# Shaping a minibinder for a putative transcriptional regulator

The target is a putative transcriptional regulator from Pseudomonadota. Its binding site spans helices, neighboring strands and connecting loops.

Target sequence: MNTQKKADKHLSQSTDCDATCPVQRTAKILDGKWTTLIVRDLIGGKKRYSELQRSLVGISPRLLAARLRLLEQHGMVIRTAYPTIPPTTEYELTPYGHGLTEIIEAMARFGAGIKRV

Starting minibinder, 93 residues: SEEAERLALQAEAAALLSEGEALMHELERIVRRNPGNRRLRRAFERLQRKMDRLLDWYEYQMATGEFPLADLREIIRLARRAIVEIRRVIAAN

Here is the predicted structure of the unmutated complex.
Amino acid sequence: MNTQKKADKHLSQSTDCDATCPVQRTAKILDGKWTTLIVRDLIGGKKRYSELQRSLVGISPRLLAARLRLLEQHGMVIRTAYPTIPPTTEYELTPYGHGLTEIIEAMARFGAGIKRV
Amino acid sequence: SEEAERLALQAEAAALLSEGEALMHELERIVRRNPGNRRLRRAFERLQRKMDRLLDWYEYQMATGEFPLADLREIIRLARRAIVEIRRVIAAN
């Protein structure tokens, strides 16, 4: 109510961004070249680890695994393991993680307008 | 120590899998430039399945945190063989 309204105004009008800043909190989840691309790939549905590796040309398997664990820790992705031989692992965005969809789409729209140098 | 050896083998497996994937991207470009070559396409698909299995196995073990040294060594062995096969197909085309 009155306190919530003041807090919302401060956030929308402030240029200072500390650790409690909503933009900074989102940026920490999406930190690095690869994390936004991983989320982009998962917007379309479940992916096997090997599918993500193939799509993200140049990412090391160690780095991809580490980024997926970070996203899982933040509640953005779910890992599902299947008892195949060898075992298969799939990743998908959680319902909360799907909140990132509009952000990724806005990045793509803006990026499409950047001139190549 | 065993933990130091595991970390080293994990890094080696990751490096080999990265190399194999880079070679698969190069092979994919060759396949696209030769769309009528069905023998080449079938070789590509077989090698991609081999690499996918190794990548999925590597991730499963990394995610569980208990990566037996024998499994790491087997992934490394199979990755090296896959790399040799991919290079041979590239060189032939």

Binder helix 1 faces target Q53, V57 and R62, while helix 2 runs from target R54 past S50 toward R79 and P87. Target residues are always labelled as such, and all others belong to the binder. Every structure and binding effect here is computed, and none is an experimental measurement. Each round mutates the working design, the best variant so far, and is compared with it.

## Around target P61

Round 1. Suppose S18V/Y58I is present. Does the design become a poorer binder?

Prediction: Yes, a far poorer one. Beforehand, S18 grazes target S60 and P61, and Y58 rests against that proline. The mutant has no reliable modelled placement, so its contacts are unknown. Aromatic rings often stack well on proline, which may make isoleucine a poor substitute, but the two mutations are not tested separately.

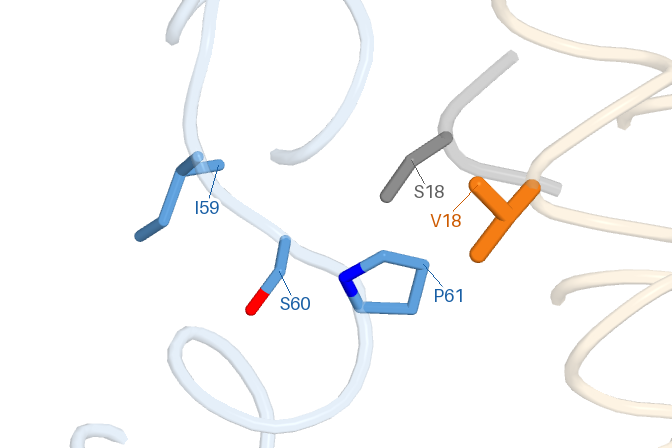
S18V beside target I59, S60 and P61, with the old side chain gray, the new one orange and target residues blue. Only one of the repeated predictions is pictured each time, with dashes for its possible hydrogen bonds; only those that persist from model to model count as bonds in the text.

Round 2. Is S18Y/M62Q a better or worse variant to order than the working design?

Prediction: Neither, as expected binding is about the same. Y18 lies along target G58, I59, S60 and P61, while Q62 trades methionine's faint contact with target R69 for packing against target A65. The broader contact brings no net benefit, and neither mutation is kept.

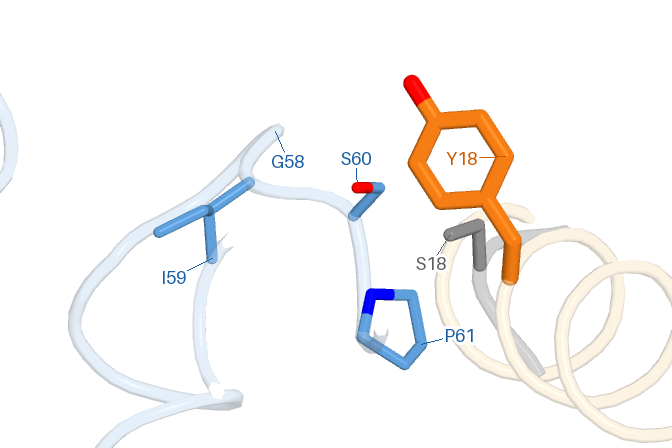
S18Y beside target G58, I59, S60 and P61.

## Along binder helix 2

Round 3. Is D52N/L55D a good or bad idea for binding?

Prediction: A bad idea, with a steep drop in computed binding. D52 normally forms a salt bridge with target R54, and L55 nestles among target Y49, S50, Q53 and P61. The variant cannot be placed with confidence. Neutralizing the bridge and pushing a charge into leucine's packed position could both be costly.

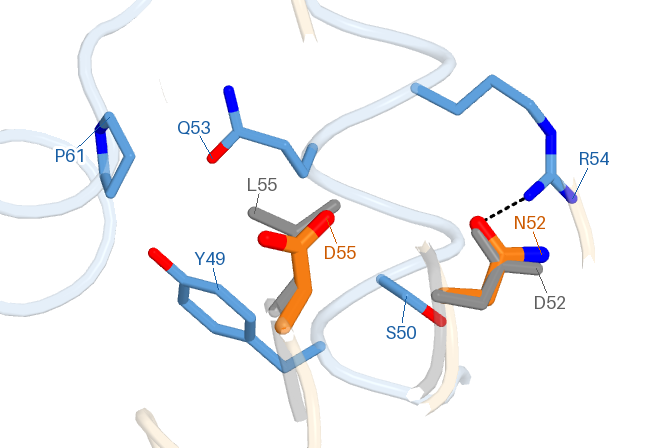
D52N/L55D among target Y49, S50, Q53, R54 and P61.

Round 4. What happens to binding if L55K/E59D is introduced?

Prediction: It decreases sharply, and no dependable complex emerges. Lysine puts the opposite charge where L55 packs. Aspartate shortens E59, which touches target Y49 and hydrogen-bonds to target Y91. A preference for a nonpolar residue at 55 would fit this round and the previous one, though neither isolates it.

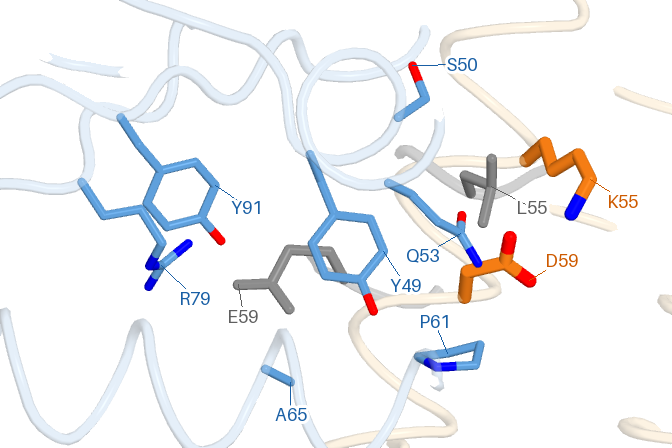
L55K/E59D with target Y49, S50, Q53, P61 and Y91.

Round 5. Does E59F/A63D bind more tightly than the working design?

Prediction: No, modelled binding is weaker. A bulky ring replaces E59 beside target Y49 and Y91, and an acid replaces A63 against target R79. Aspartate next to arginine looks attractive, but the mutant's placement is too uncertain to show a salt bridge. Crowding at 59 is one possible explanation.

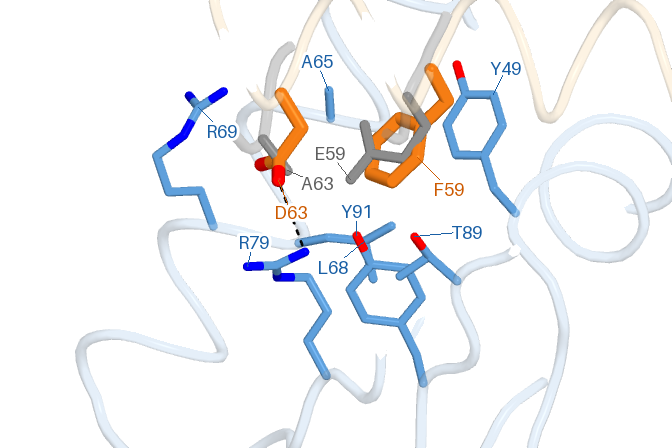
E59F/A63D with target Y49, R69, R79 and Y91.

Round 6. Suppose the binder carries A14M/E59I. Is it a poorer binder?

Prediction: Yes, much poorer, with no trustworthy bound arrangement. Methionine adds bulk where A14 meets target R62, and branched isoleucine replaces the flexible glutamate beside target Y49 and Y91. Either could fit badly.

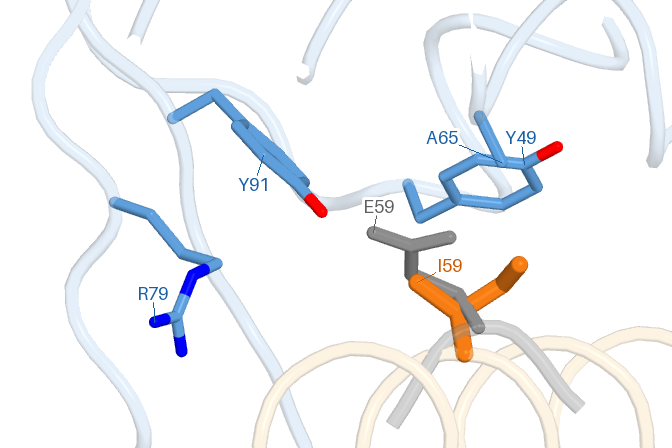
E59I with target Y49, A65, R79 and Y91.

Round 7. As a candidate to order, does Q48D/L55V bind better or worse than the working design?

Prediction: Far worse, and where it would sit is unresolved. Both side chains become shorter: Q48 originally leans on target R54, and L55 reaches target Y49, S50, Q53 and P61. Valine is still nonpolar, so reach or shape may also matter at 55, although Q48D could be responsible.

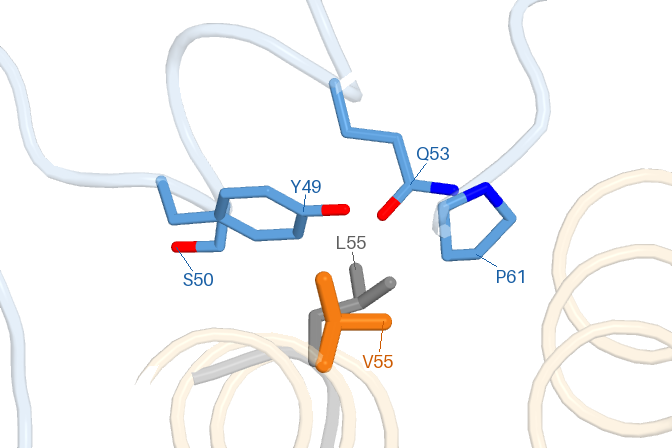
L55V among target Y49, S50, Q53 and P61.

## Target R62 and the nearby strands

Round 8. What about A14D: good idea or bad idea?

Prediction: A good idea, as predicted affinity rises greatly. Where alanine only touches target R62, aspartate keeps that contact and hydrogen-bonds to its backbone. A short carboxylate plausibly suits a backbone NH near the start of a helix, especially beside a positive side chain. Elsewhere, E59 gains a salt bridge to target R79, plus a hydrogen bond and packing with target T89. This mutation stands alone, so it earns the credit and enters the working design.

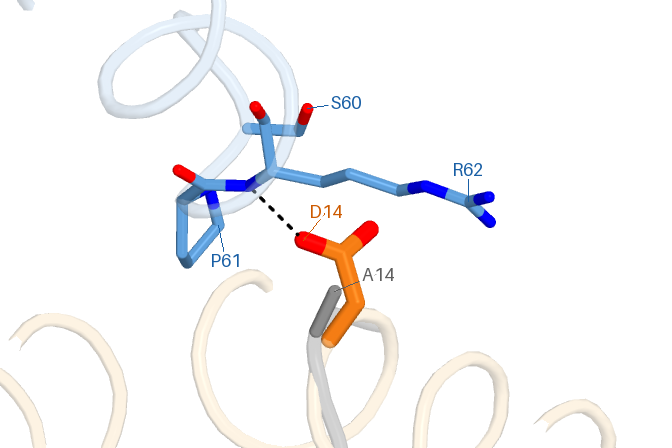
A14D beside target S60, P61 and R62.

Round 9. If D52L/A63Q is introduced, how does binding respond?

Prediction: It falls a long way. Q63 keeps alanine's contact with target R79 and adds hydrogen bonds to target R69 and Y91. L52 still touches target S50 but cannot form the salt bridge to target R54. The lost charge pair may outweigh the new bonds, and the variant is dropped.

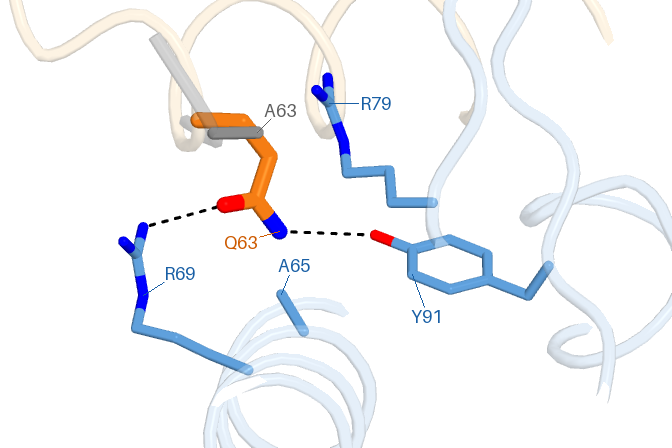
A63Q with target A65, R69, R79 and Y91.

Round 10. Does E59G/M62L hold the target more tightly than the working design?

Prediction: Yes, it is expected to bind more tightly. Glycine only brushes target Y49, giving up glutamate's bonds to target R79, T89 and Y91. Whereas M62 packs only against target A65, L62 also reaches target P61 and R62, and its backbone hydrogen-bonds to target R69.

Neighbors shift too: D14 gains packing with target P61 and D56 with target R48 and S50, while L55 loses target Y49 and P61. Leucine's fit, relief of crowding at 59, or both may explain the gain. E59's bonds are evidently dispensable in this pairing, and both mutations carry forward.

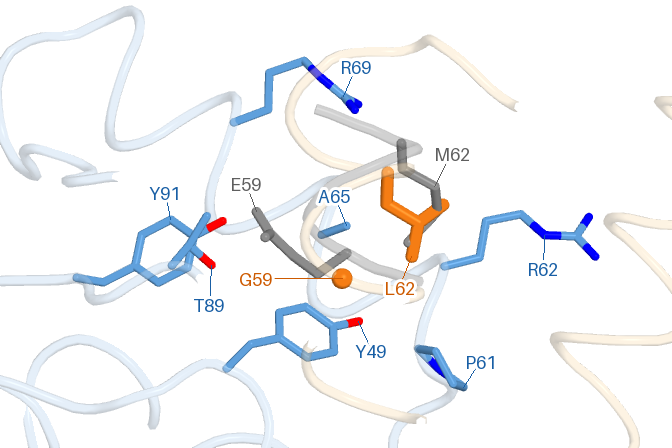
E59G/M62L with target Y49, P61, R62, A65, R69 and Y91.

## The target's loops and helix edges

Round 11. Suppose A11M/Y60R is added. Does the binder become poorer?

Prediction: Yes, poorer. A11 lies at the fringe of target R62, and methionine finds no lasting contact. R60 retains tyrosine's contact with target P87 but not T89, and D56 loses target T88. An aromatic ring may fit this surface better than a flexible, charged chain.

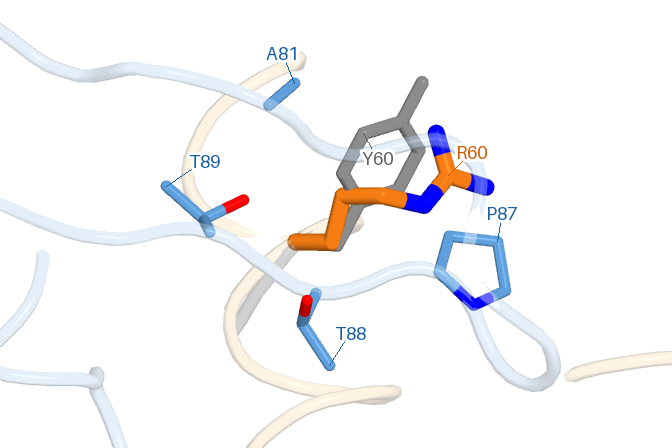
Y60R with target A81, P87, T88 and T89.

Round 12. Would ordering D14Q/Y60E give a better or worse binder?

Prediction: A much worse one. Q14 still lies against target P61 and R62 but lacks the backbone hydrogen bond and salt bridge that D14 makes with that arginine in the working design. E60 exchanges ring packing for a salt bridge to target R79 and a hydrogen bond to target T89. H25 also loses target R54, and D56 loses target T88. The new polar bonds apparently fail to compensate.

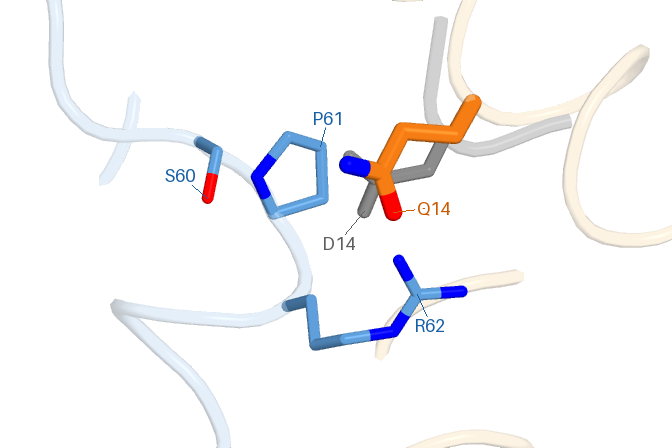
D14Q beside target S60, P61 and R62.

Round 13. Is D56Q/G59N a good or bad move for binding?

Prediction: A bad one, with a large loss and no credible bound position. In the working design, D56 pairs with target R48, hydrogen-bonds to the side chain and backbone of target S50, and touches target T88. Longer, neutral glutamine may disrupt that network, while asparagine restores bulk beside target Y49.

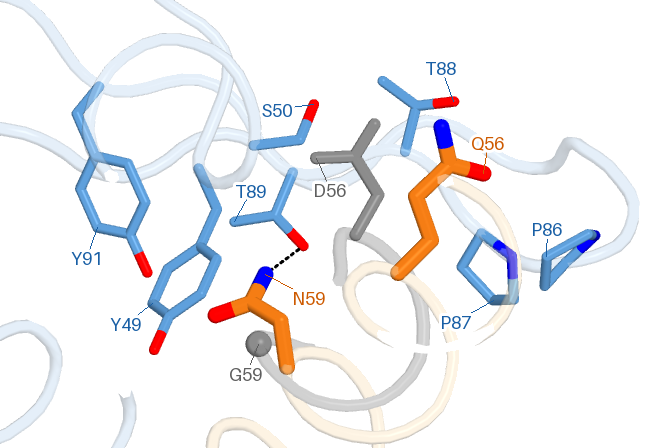
D56Q/G59N with target Y49, S50, T88 and Y91.

## Across both binder helices

Round 14. What does introducing E21S/Y58F do to binding?

Prediction: Computed binding increases. E21 only skims target Q53 and R54 in the working design, whereas the shorter serine hydrogen-bonds to target Q53. F58 stays against target P61, suggesting that tyrosine's hydroxyl is unnecessary, although D14 loses its contact with that proline. Neither mutation can claim the gain alone, and both are kept.

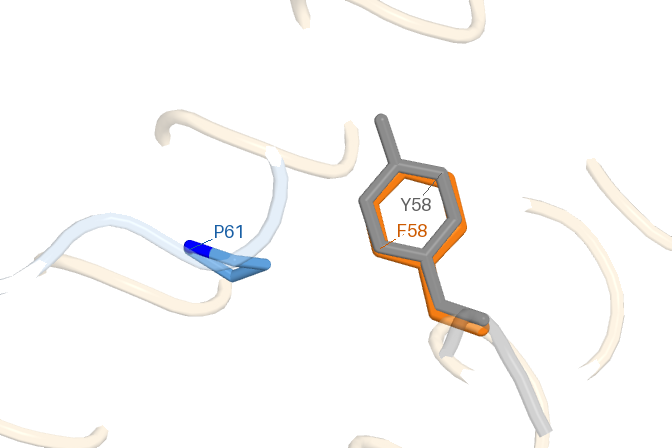
Y58F beside target P61.

Round 15. Does D14M/L62F bind more tightly than the working design?

Prediction: No, it is modelled as far weaker. M14 touches target R62 without aspartate's hydrogen bond. F62 keeps target R62 and A65 but loses target P61 and the backbone bond to target R69. H25 also loses its bond to the backbone of target R54. The missing acceptor at 14 and an oversized ring at 62 are both plausible causes.

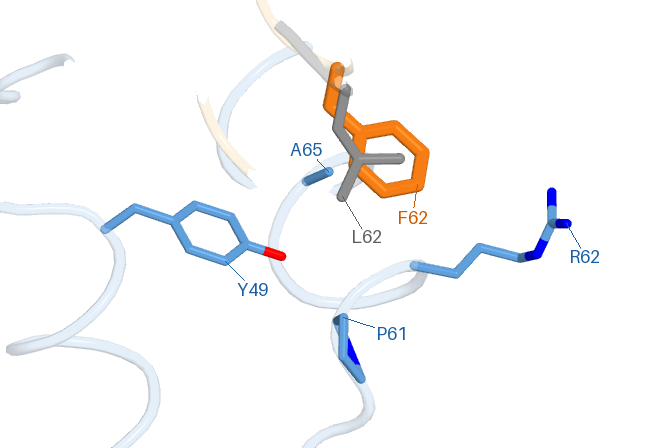
L62F with target Y49, P61, R62 and A65.

Round 16. Suppose L17R/D56N is present. Is the result a poorer binder?

Prediction: Yes, by a wide margin. L17 hardly reaches target P61, while R17 lies against target Q53 and P61. N56 preserves the hydrogen bonds to target S50 and adds one to the backbone of target Y49, but loses target T88 and the salt bridge to target R48. Meanwhile, D14 lets go of target R62, and S21 loses its bond to target Q53. The charge at 56 may matter, or R17 may displace helix 1. Neither mutation is kept.

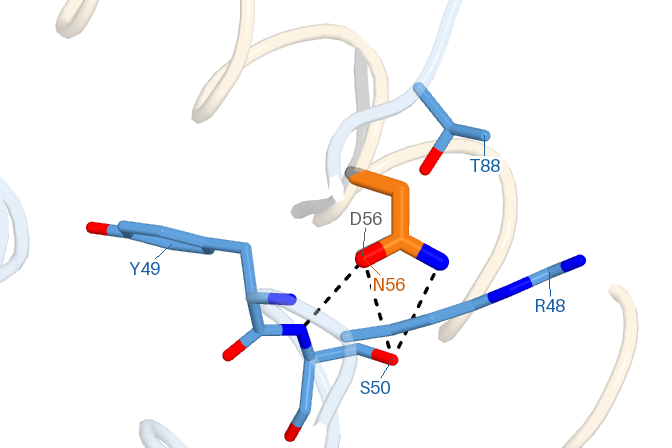
D56N with target R48, Y49, S50 and T88.

## The whole interface

The best design overall comes from round 14 and carries A14D/E21S/Y58F/E59G/M62L. It is predicted to bind far better than the start, with a confidently modelled interface.

Final sequence: SEEAERLALQAEADALLSEGSALMHELERIVRRNPGNRRLRRAFERLQRKMDRLLDWFGYQLATGEFPLADLREIIRLARRAIVEIRRVIAAN

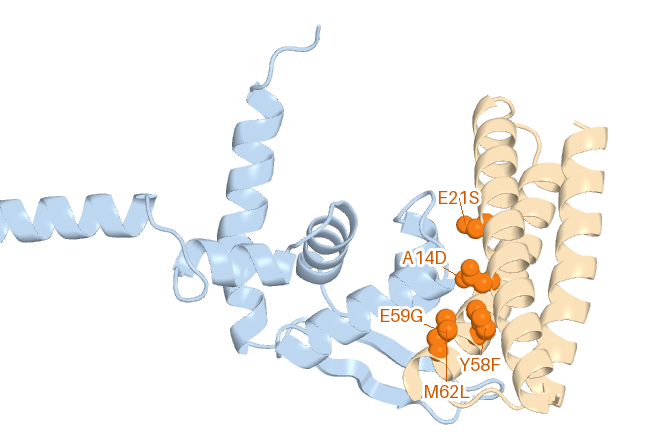
The final complex, with the target pale blue, the binder pale orange and side chains that differ from the start as orange spheres.

The predictions favor short acidic side chains facing the target's arginines: D14 at the backbone of target R62, D52 paired with target R54, and D56 linking target R48 and S50. Only A14D is tested alone, so the other preferences are inferred from pairs.

Around these anchors, they favor leucines at 55 and 62, and aromatic rings at 58 and 60 against target P61 and P87. Small residues suit two further spots: serine at 21, bonding to target Q53, and glycine at 59 alongside L62. H25, Q48, W57 and A63 supply supporting contacts.

The predictions disfavor variants that neutralize the aspartates, charge or shorten L55, remove the rings at 58 or 60, or put bulky nonpolar groups at 59 or phenylalanine at 62. Extra contacts elsewhere are not expected to make up for a lost acidic anchor.